Engineer: How does a small helical binder cover exposed aromatic and greasy side chains while accommodating the charges around them? That is the problem at this site on a TIGR02453 family protein from Rhodobacterales.

The target: MDGFHDLVSGSRGFFAQLAANNDRAWFADHKADYEARVKRPAELLLDDIAATLSRDLNVATKPKLYRVHRDVRFSKDKTPYNTHLHMQWSMPDAPVCYLFGASAEYCKLGVGAMVFPKDAIATWRARVDEGADVVEAAAALQAAGWEMSEPELKRVPAPYAPDHPQAEHLKRKGLILWHDLSEDEAQSLTTVMPARFTEADGFRRALVSALA

The starting minibinder: MSRRRRARFPWGLELEMAEQLYDELIEEHDPRYDTYEEEGGDEGDDEEYEELLEMIEELMEELRRRERRRRRRRRR

Backbone model:
């Protein structure tokens, strides 16, 4: 608990400085600060949460800290560094993951599938059409204050009717349920994150099933 | 009347993370970009990574098409 009390605020402080000085020379001069305030605590949190998911939910995951540097070769924005903290815990046997993101503008965690596998799209749609448990599980989290990601498609795909009761889910190529963290919650990540991921466990199970 | 406007949020955090993951996967598999002295990140199954890259690319193309249609609607 105390070991991660300052991770979000420290990351925001570092990234505010980086955003104002987003170039390779500045980052090289402040790399030790990045590693001490951001990278090292984030890596420790990743490992701690992965262990907790295994212990509490019997879910094996592969933790990942998203890189701070950007690939700018094909981008109009040539700033070399991201100014956010992004983390992922992915399931090895399903296209489902746990997520954490923090920047100057947000601090939130999430559960779901960023991208449905191509060969799971037809299965997802058939399960949604049949009224699969995932629809109800997502709605329950939404009613509990979680925010549902936006569908990717503008139109309901064939062969489903445009006024289908589950039109929003039929238009998906991914589905994440997000939960905002307050400043106080951001200071207690090893308590708050397991509690929220446990709250979402029914949805996670149902999503894995709907994509299988 | 209650106010039901959604907050002005970036186009979904999931999109940002998917784009970032896509960029990282491309960098791991492009020898021209591998200027850092890191251990190679291609010990995994290359077919699984290529499938994930394709899924992410299709998603990004669809979202770009939606944005172009939206901008054309607003040109007046």
């Amino acid at each position: 608990m105390d070991g991660f009390h300052d991770l979000v605020s420290g990351s925001r402080g570092f990234f505010a400085q980086l955003a104002a000085n987003n170039d390779r020379a500045w980052f090289a001069d402040h790399k030790a600060d990045y590693e001490a305030r951001v990278k090292r605590p984030a890596e420790l949190l990743l490992d701690d949460i992965a262990a907790t998911l295994s212990r509490d939910l019997n879910v094996a995951t592969k933790p990942k800290l998203y890189r701070v540097h950007r690939d700018v070769r094909f981008s109009k924005d040539k700033t070399p560094y991201n100014t956010h903290l992004h983390m992922q815990w992915s399931m090895p046997d399903a296209p489902v993951c746990y997520l954490f993101g923090a920047s100057a503008e947000y601090c939130k965690l999430g559960v779901g599938a960023m991208v449905f596998p191509k060969d799971a799209i037809a299965t997802w749609r058939a399960r949604v059409d049949e009224g699969a448990d995932v629809v109800e599980a997502a709605a329950a989290l939404q009613a509990a204050g979680w925010e549902m990601s936006e569908p990717e498609l503008k139109r309901v795909p064939a062969p489903y009717a445009p006024d289908h009761p589950q039109a929003e889910h039929l238009k998906r190529k991914g589905l994440i349920l997000w939960h905002d963290l307050s400043e106080d919650e951001a200071q207690s990540l090893t308590t708050v994150m397991p509690a929220r991921f446990t709250e979402a466990d029914g949805f996670r199970r149902a999503l894995v099933s709907a994509l299988a | 009347m209650s106010r039901r406007r959604r907050a002005r949020f970036p186009w979904g955090l999931e999109l940002e993370m998917a784009e970032q993951l896509y960029d990282e996967l491309i960098e791991e598999h492009d020898p021209r970009y591998d200027t850092y002295e890191e251990e190679g990140g291609d010990e995994g199954d290359d077919e699984e990574y290529e499938e994930l890259l394709e899924m992410i690319e299709e998603l990004m193309e669809e979202l770009r098409r939606r944005e172009r249609r939206r901008r054309r609607r607003r040109r007046r």

Analyst: All structures and binding outcomes here are model predictions, and experiments might show otherwise.

Engineer: Binder E14 hydrogen-bonds to target W178, L21 lies against target K64 and Y66, and E27 pairs with target R67. Does E14M+L21G+E27Y improve complementarity?

Analyst: No, predicted binding worsens sharply. No reliable pose emerges. Lost polar contacts and a helix-loosening glycine may both contribute.

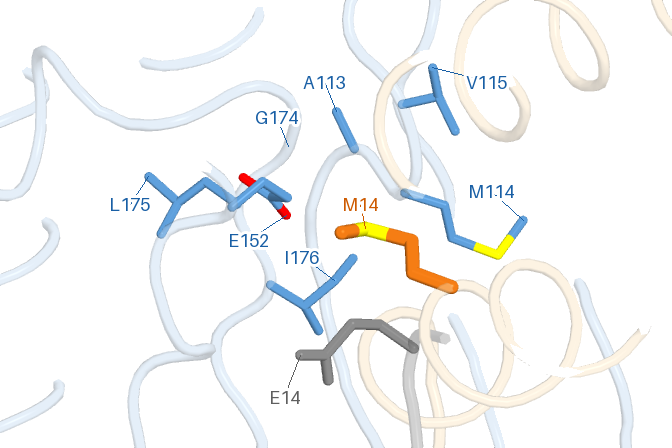
E14M overlaid on the earlier pose near target M114 and I176, with the old side chain gray, the new orange and target residues blue. In every panel, a dashed line is a polar contact in that particular model; only those that persist from model to model count as bonds in the text.

Engineer: Binder L13 touches target Y106, K108 and W178, E16 grazes target H86, I26 has no steady partner, and E27 pairs with target R67. How would binding shift with L13F+E16G+I26R+E27R?

Analyst: It would probably strengthen, making this the working design. In a shifted pose, F13 additionally reaches target H86, F100 and G101, and R26 meets target F74. Better filling by the ring may outweigh both new arginines sitting near positive charges, though no swap is isolated.

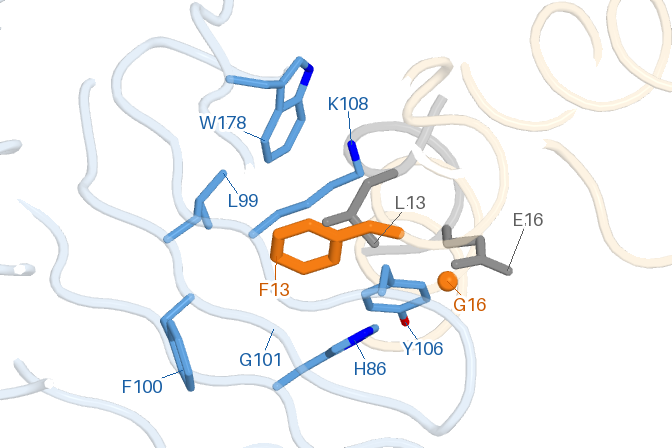
L13F+E16G beside target H86, F100, Y106 and W178.

Engineer: Binder Q20 hydrogen-bonds to target H84, H86 and the R67 backbone, while L21 now just brushes target Y66. What happens with Q20D+L21M?

Analyst: Binding probably improves, and both swaps carry forward. D20 hydrogen-bonds to target N82, H84 and H86, and M21 reaches target M114. A short carboxylate plausibly suits that polar cluster, and flexible methionine its greasy neighbor.

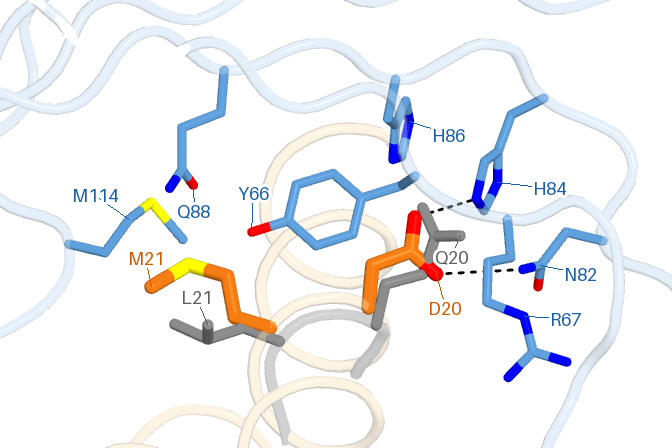
Q20D+L21M with target N82, H84, H86 and M114.

Engineer: Binder E14, M21 and Y33 rest on target W178, M114 and R73, respectively. Does E14F+M21A+Y33L improve the fit?

Analyst: No, modelled binding is far worse. F14 meets target M114 and I176 instead of W178, A21 only skims target Y66, and L33 keeps target R73. The new ring may not repay the lost packing.

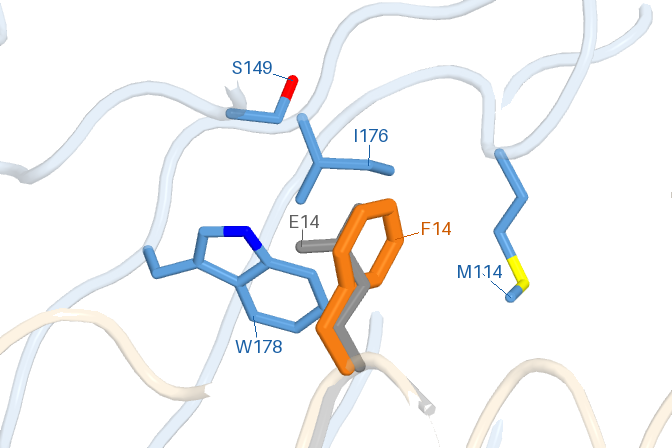
E14F among target M114, I176 and W178.

Engineer: Binder M17 nestles among target Y66, H86, L99 and M114. R8 grazes target E147, E51 touches target K118, and R66 pairs with target E150. How would binding respond to R8E+M17Q+E51N+R66K?

Analyst: It would likely weaken greatly. The binder cannot be placed reliably. A polar amide in methionine's largely hydrophobic seat is one suspect.

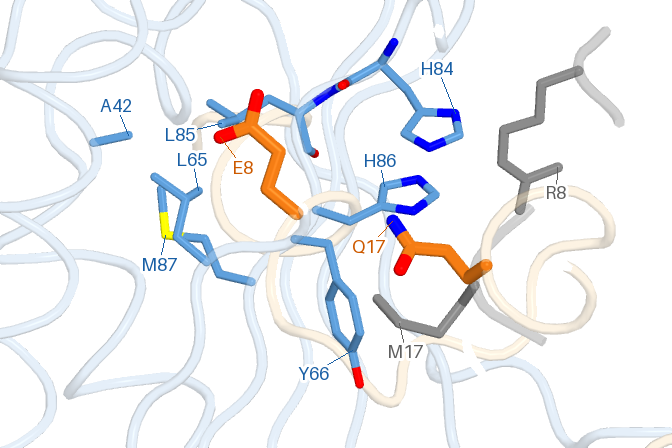
M17Q+R8E overlaid on the earlier pose, with target Y66, H84 and H86.

Engineer: Binder R8 has that glancing contact with target E147, and binder D46 has no steady one. What happens with R8E+D46E?

Analyst: Binding probably stays level, and neither swap is kept. Neither glutamate engages the target, and the result suggests that the previous loss involves the swaps accompanying R8E.

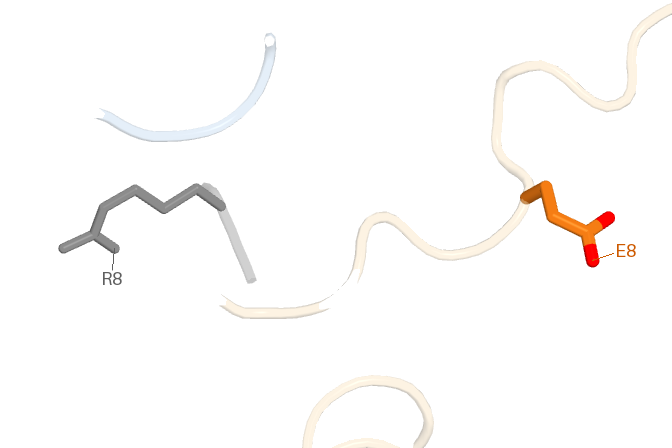
R8E, with the old binder overlaid on the new pose and no target residue close enough to draw.

Engineer: Binder F13 fills the pocket by target F100, R27 lies against target R67, and Y33 against target R73. Does F13Y+R27E+Y33F improve complementarity?

Analyst: No, predicted binding worsens. E27 regains its salt bridge to target R67, but Y13 loses target H86, F100 and G101, and F33 disengages. The pocket may accommodate a hydroxyl poorly.

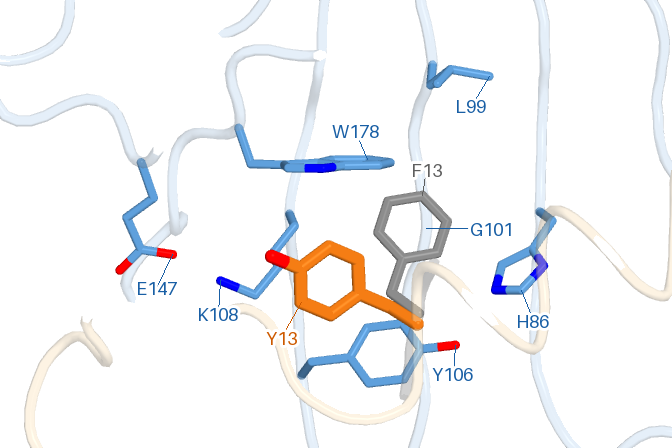
F13Y with target H86, Y106, K108 and W178.

Engineer: Binder F13 occupies that pocket, E14 touches target W178, and R8 skims target E147. How would binding shift with R8K+F13N+E14K?

Analyst: It would likely weaken a great deal. In a different pose, N13 has no steady partner, K14 hydrogen-bonds to the target's E152 backbone, and K8 brushes target E105 and Y106. Losing the ring plausibly unseats the first helix.

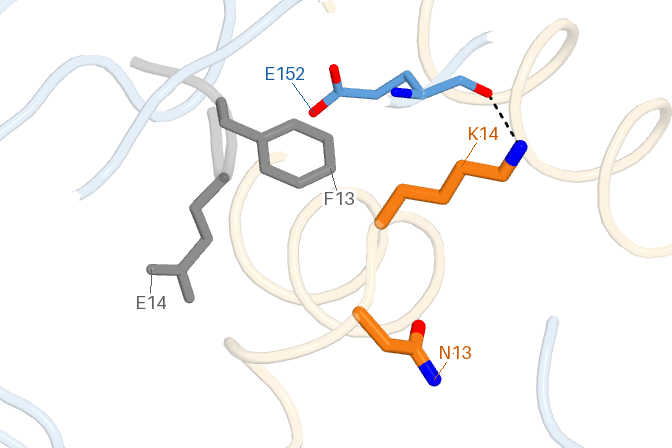
F13N+E14K with target E152, the old binder overlaid on the new pose.

Engineer: Binder E14 rests on target W178, A18 grazes target M114, and I56, on the second helix, touches target V115. What happens with E14V+A18V+I56D?

Analyst: Binding probably deteriorates severely. There is no dependable pose to inspect. Valines are poor helix formers, and aspartate beside target V115 could bury an unpaired charge.

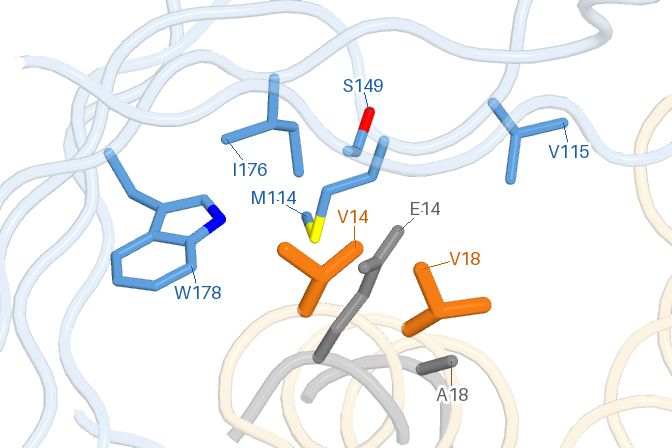
E14V+A18V with target M114, V115 and W178.

Engineer: Binder P10 and G12 lightly touch target K108 and Y106, respectively. E14 meets target W178, and M17 sits by target L99. Does P10M+G12A+E14S+M17L improve the fit?

Analyst: No, computed binding worsens. M10 reaches target W178, which S14 now scarcely touches, while A12 and L17 keep their predecessors' partners. Shortening binder residue 14 may cost packing, but the contacts do not settle the cause.

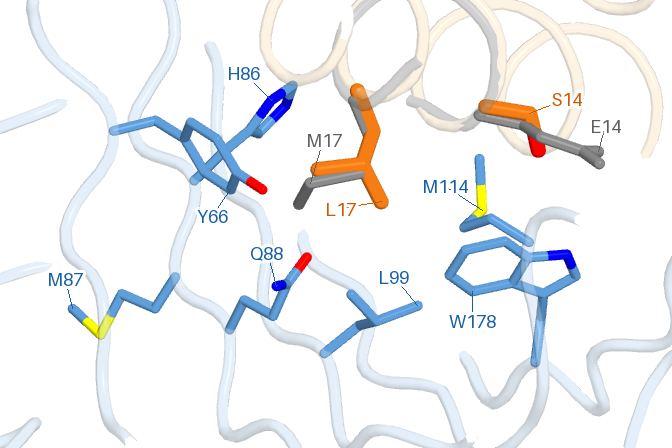
M17L+E14S with target Y66, L99, M114 and W178.

Engineer: Binder R6 has no steady partner, and I56 leans on target V115. How would binding respond to R6L+I56E?

Analyst: It would likely weaken sharply. The pose shifts and L6 finds target K78, but E56 disengages and binder L59 loses target M114 and V115. As with I56D, an acid seems ill suited to this greasy patch.

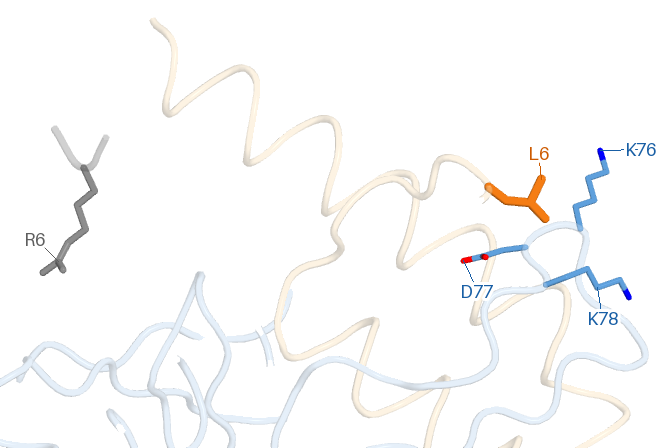
R6L near target K76, D77 and K78, the old binder overlaid on the new pose.

Engineer: Binder E24 pairs with target K64 and touches Y66 there too, whereas binder R6 and R8 make little or no contact. What happens with R6K+R8F+E24I?

Analyst: Binding probably deteriorates. I24 keeps the packing without the salt bridge, and K6 and F8 find no partners. The pose shifts, drawing binder F13 off target H86, F100 and G101. The charge pair may help position the helix.

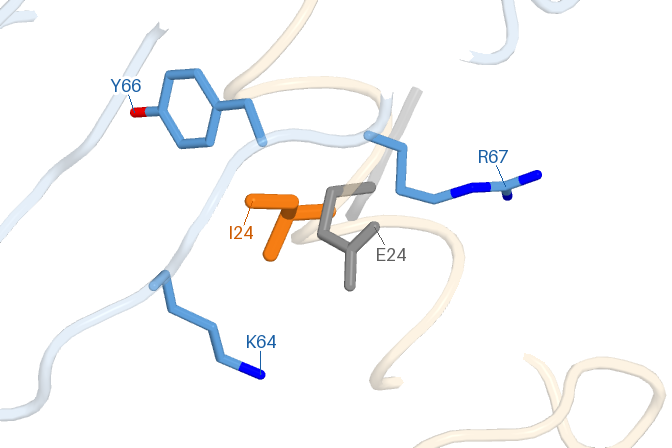
E24I beside target K64, Y66 and R67.

Engineer: Binder G12 skims target Y106, M55 lies along target V115 through K118, and R69 has no steady contact. Does G12A+M55L+R69E improve complementarity?

Analyst: Yes, predicted binding improves, and this becomes the working design. A12 settles against target Y106, and L55 keeps target V115, P117 and K118. E69 stays free, while binder E62 gains a salt bridge to target K154. Alanine may steady the helix, but G12A also appears in a losing variant, so the credit stays with the combination.

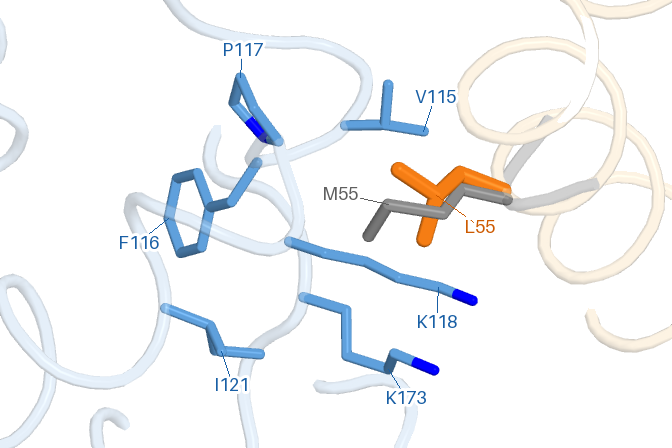
M55L alongside target V115, F116, P117 and K118.

Engineer: Binder E19 lacks a steady partner, L52 grazes target V115, and R66 pairs with target E150 and hydrogen-bonds to the backbone there. How would binding shift with E19P+L52R+R66Q?

Analyst: It would likely weaken greatly. No trustworthy pose results. Proline could break the first helix, arginine brings charge toward a hydrophobic patch, and glutamine cannot keep the salt bridge.

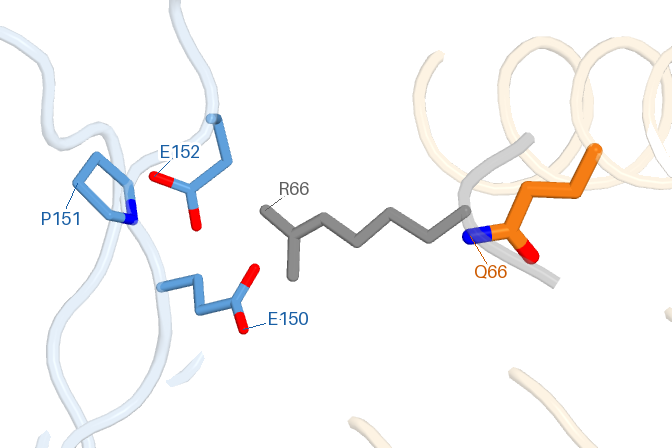
R66Q overlaid on the earlier pose near target E150, P151 and E152.

Engineer: Binder D23 hydrogen-bonds to the backbone of target D71, close to its like charge, and E28 pairs with target K64. What happens with D23S+E28S?

Analyst: Binding probably stays level, and the working design stands. S23 only brushes target D71, S28 disengages, and binder R66 loses its salt bridge. Reduced repulsion may offset the losses, or these contacts may be worth little.

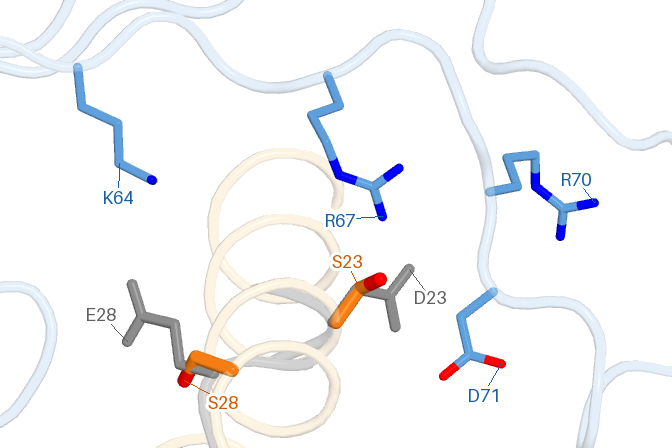
D23S+E28S with target K64, R67, R70 and D71.

Engineer: Binder E54 pairs with target K118, and L59 covers target M114 and V115. Binder R6 and P10 graze target E105 and K108, respectively. Does R6K+P10E+E54A+L59V improve the fit?

Analyst: No, modelled binding worsens. K6, E10 and A54 have no steady contacts, and V59 hardly reaches the patch. Thinner packing and the missing salt bridge are both plausible causes.

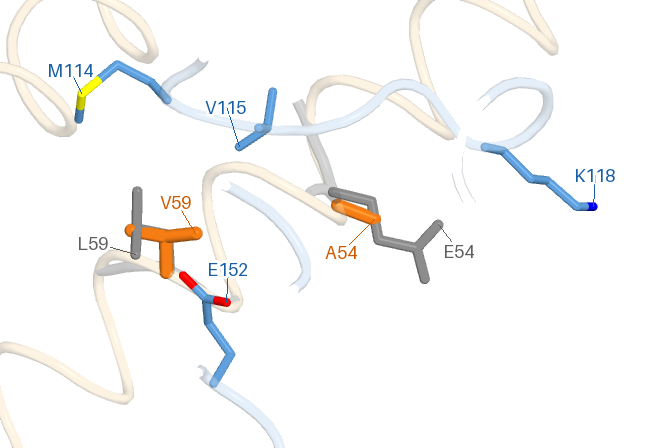
L59V+E54A with target M114, V115, K118 and E152.

Engineer: Which design is best overall?

Analyst: The one carrying G12A+L13F+E16G+Q20D+L21M+I26R+E27R+M55L+R69E. It is predicted to bind far better than the start, with a confidently modelled interface.

Its sequence: MSRRRRARFPWAFELGMAEDMYDELRREHDPRYDTYEEEGGDEGDDEEYEELLELIEELMEELRRRERERRRRRRR

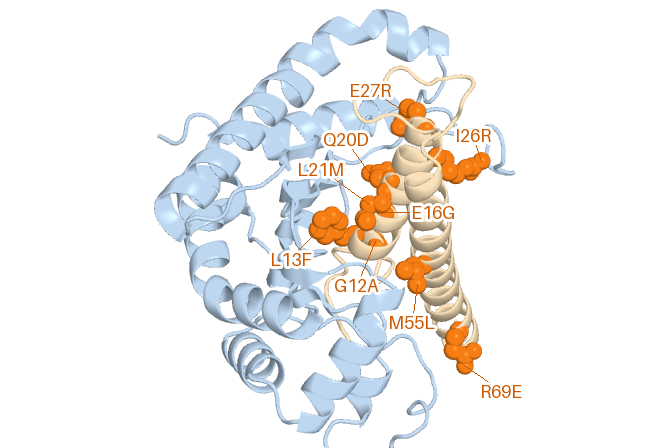
The final complex, with the target pale blue, the binder pale orange and side chains that differ from the start as orange spheres.

Engineer: What does this target want from a binder?

Analyst: Every variant combines swaps, so individual preferences are inferences. On the binder's first helix, the predictions favor phenylalanine at 13 in the pocket by target F100 and W178, methionines at 17 and 21 against target Y66 and M114, and aspartate at 20 facing target N82, H84 and H86. They also favor keeping glutamate at 14 against target W178 and at 24 beside target K64.

On the second helix, they favor leucine or isoleucine at 55, 56 and 59 over the patch around target V115, bordered by acids facing target K118 and K154 and an arginine at 66 facing target E150.

They disfavor polar groups at binder positions 13 and 17, acids at 56, smaller side chains at 21 and 59, and proline within the first helix. Salt bridges seem negotiable, since some disappear at no predicted cost and regaining one does not rescue a variant that fills the pocket less well.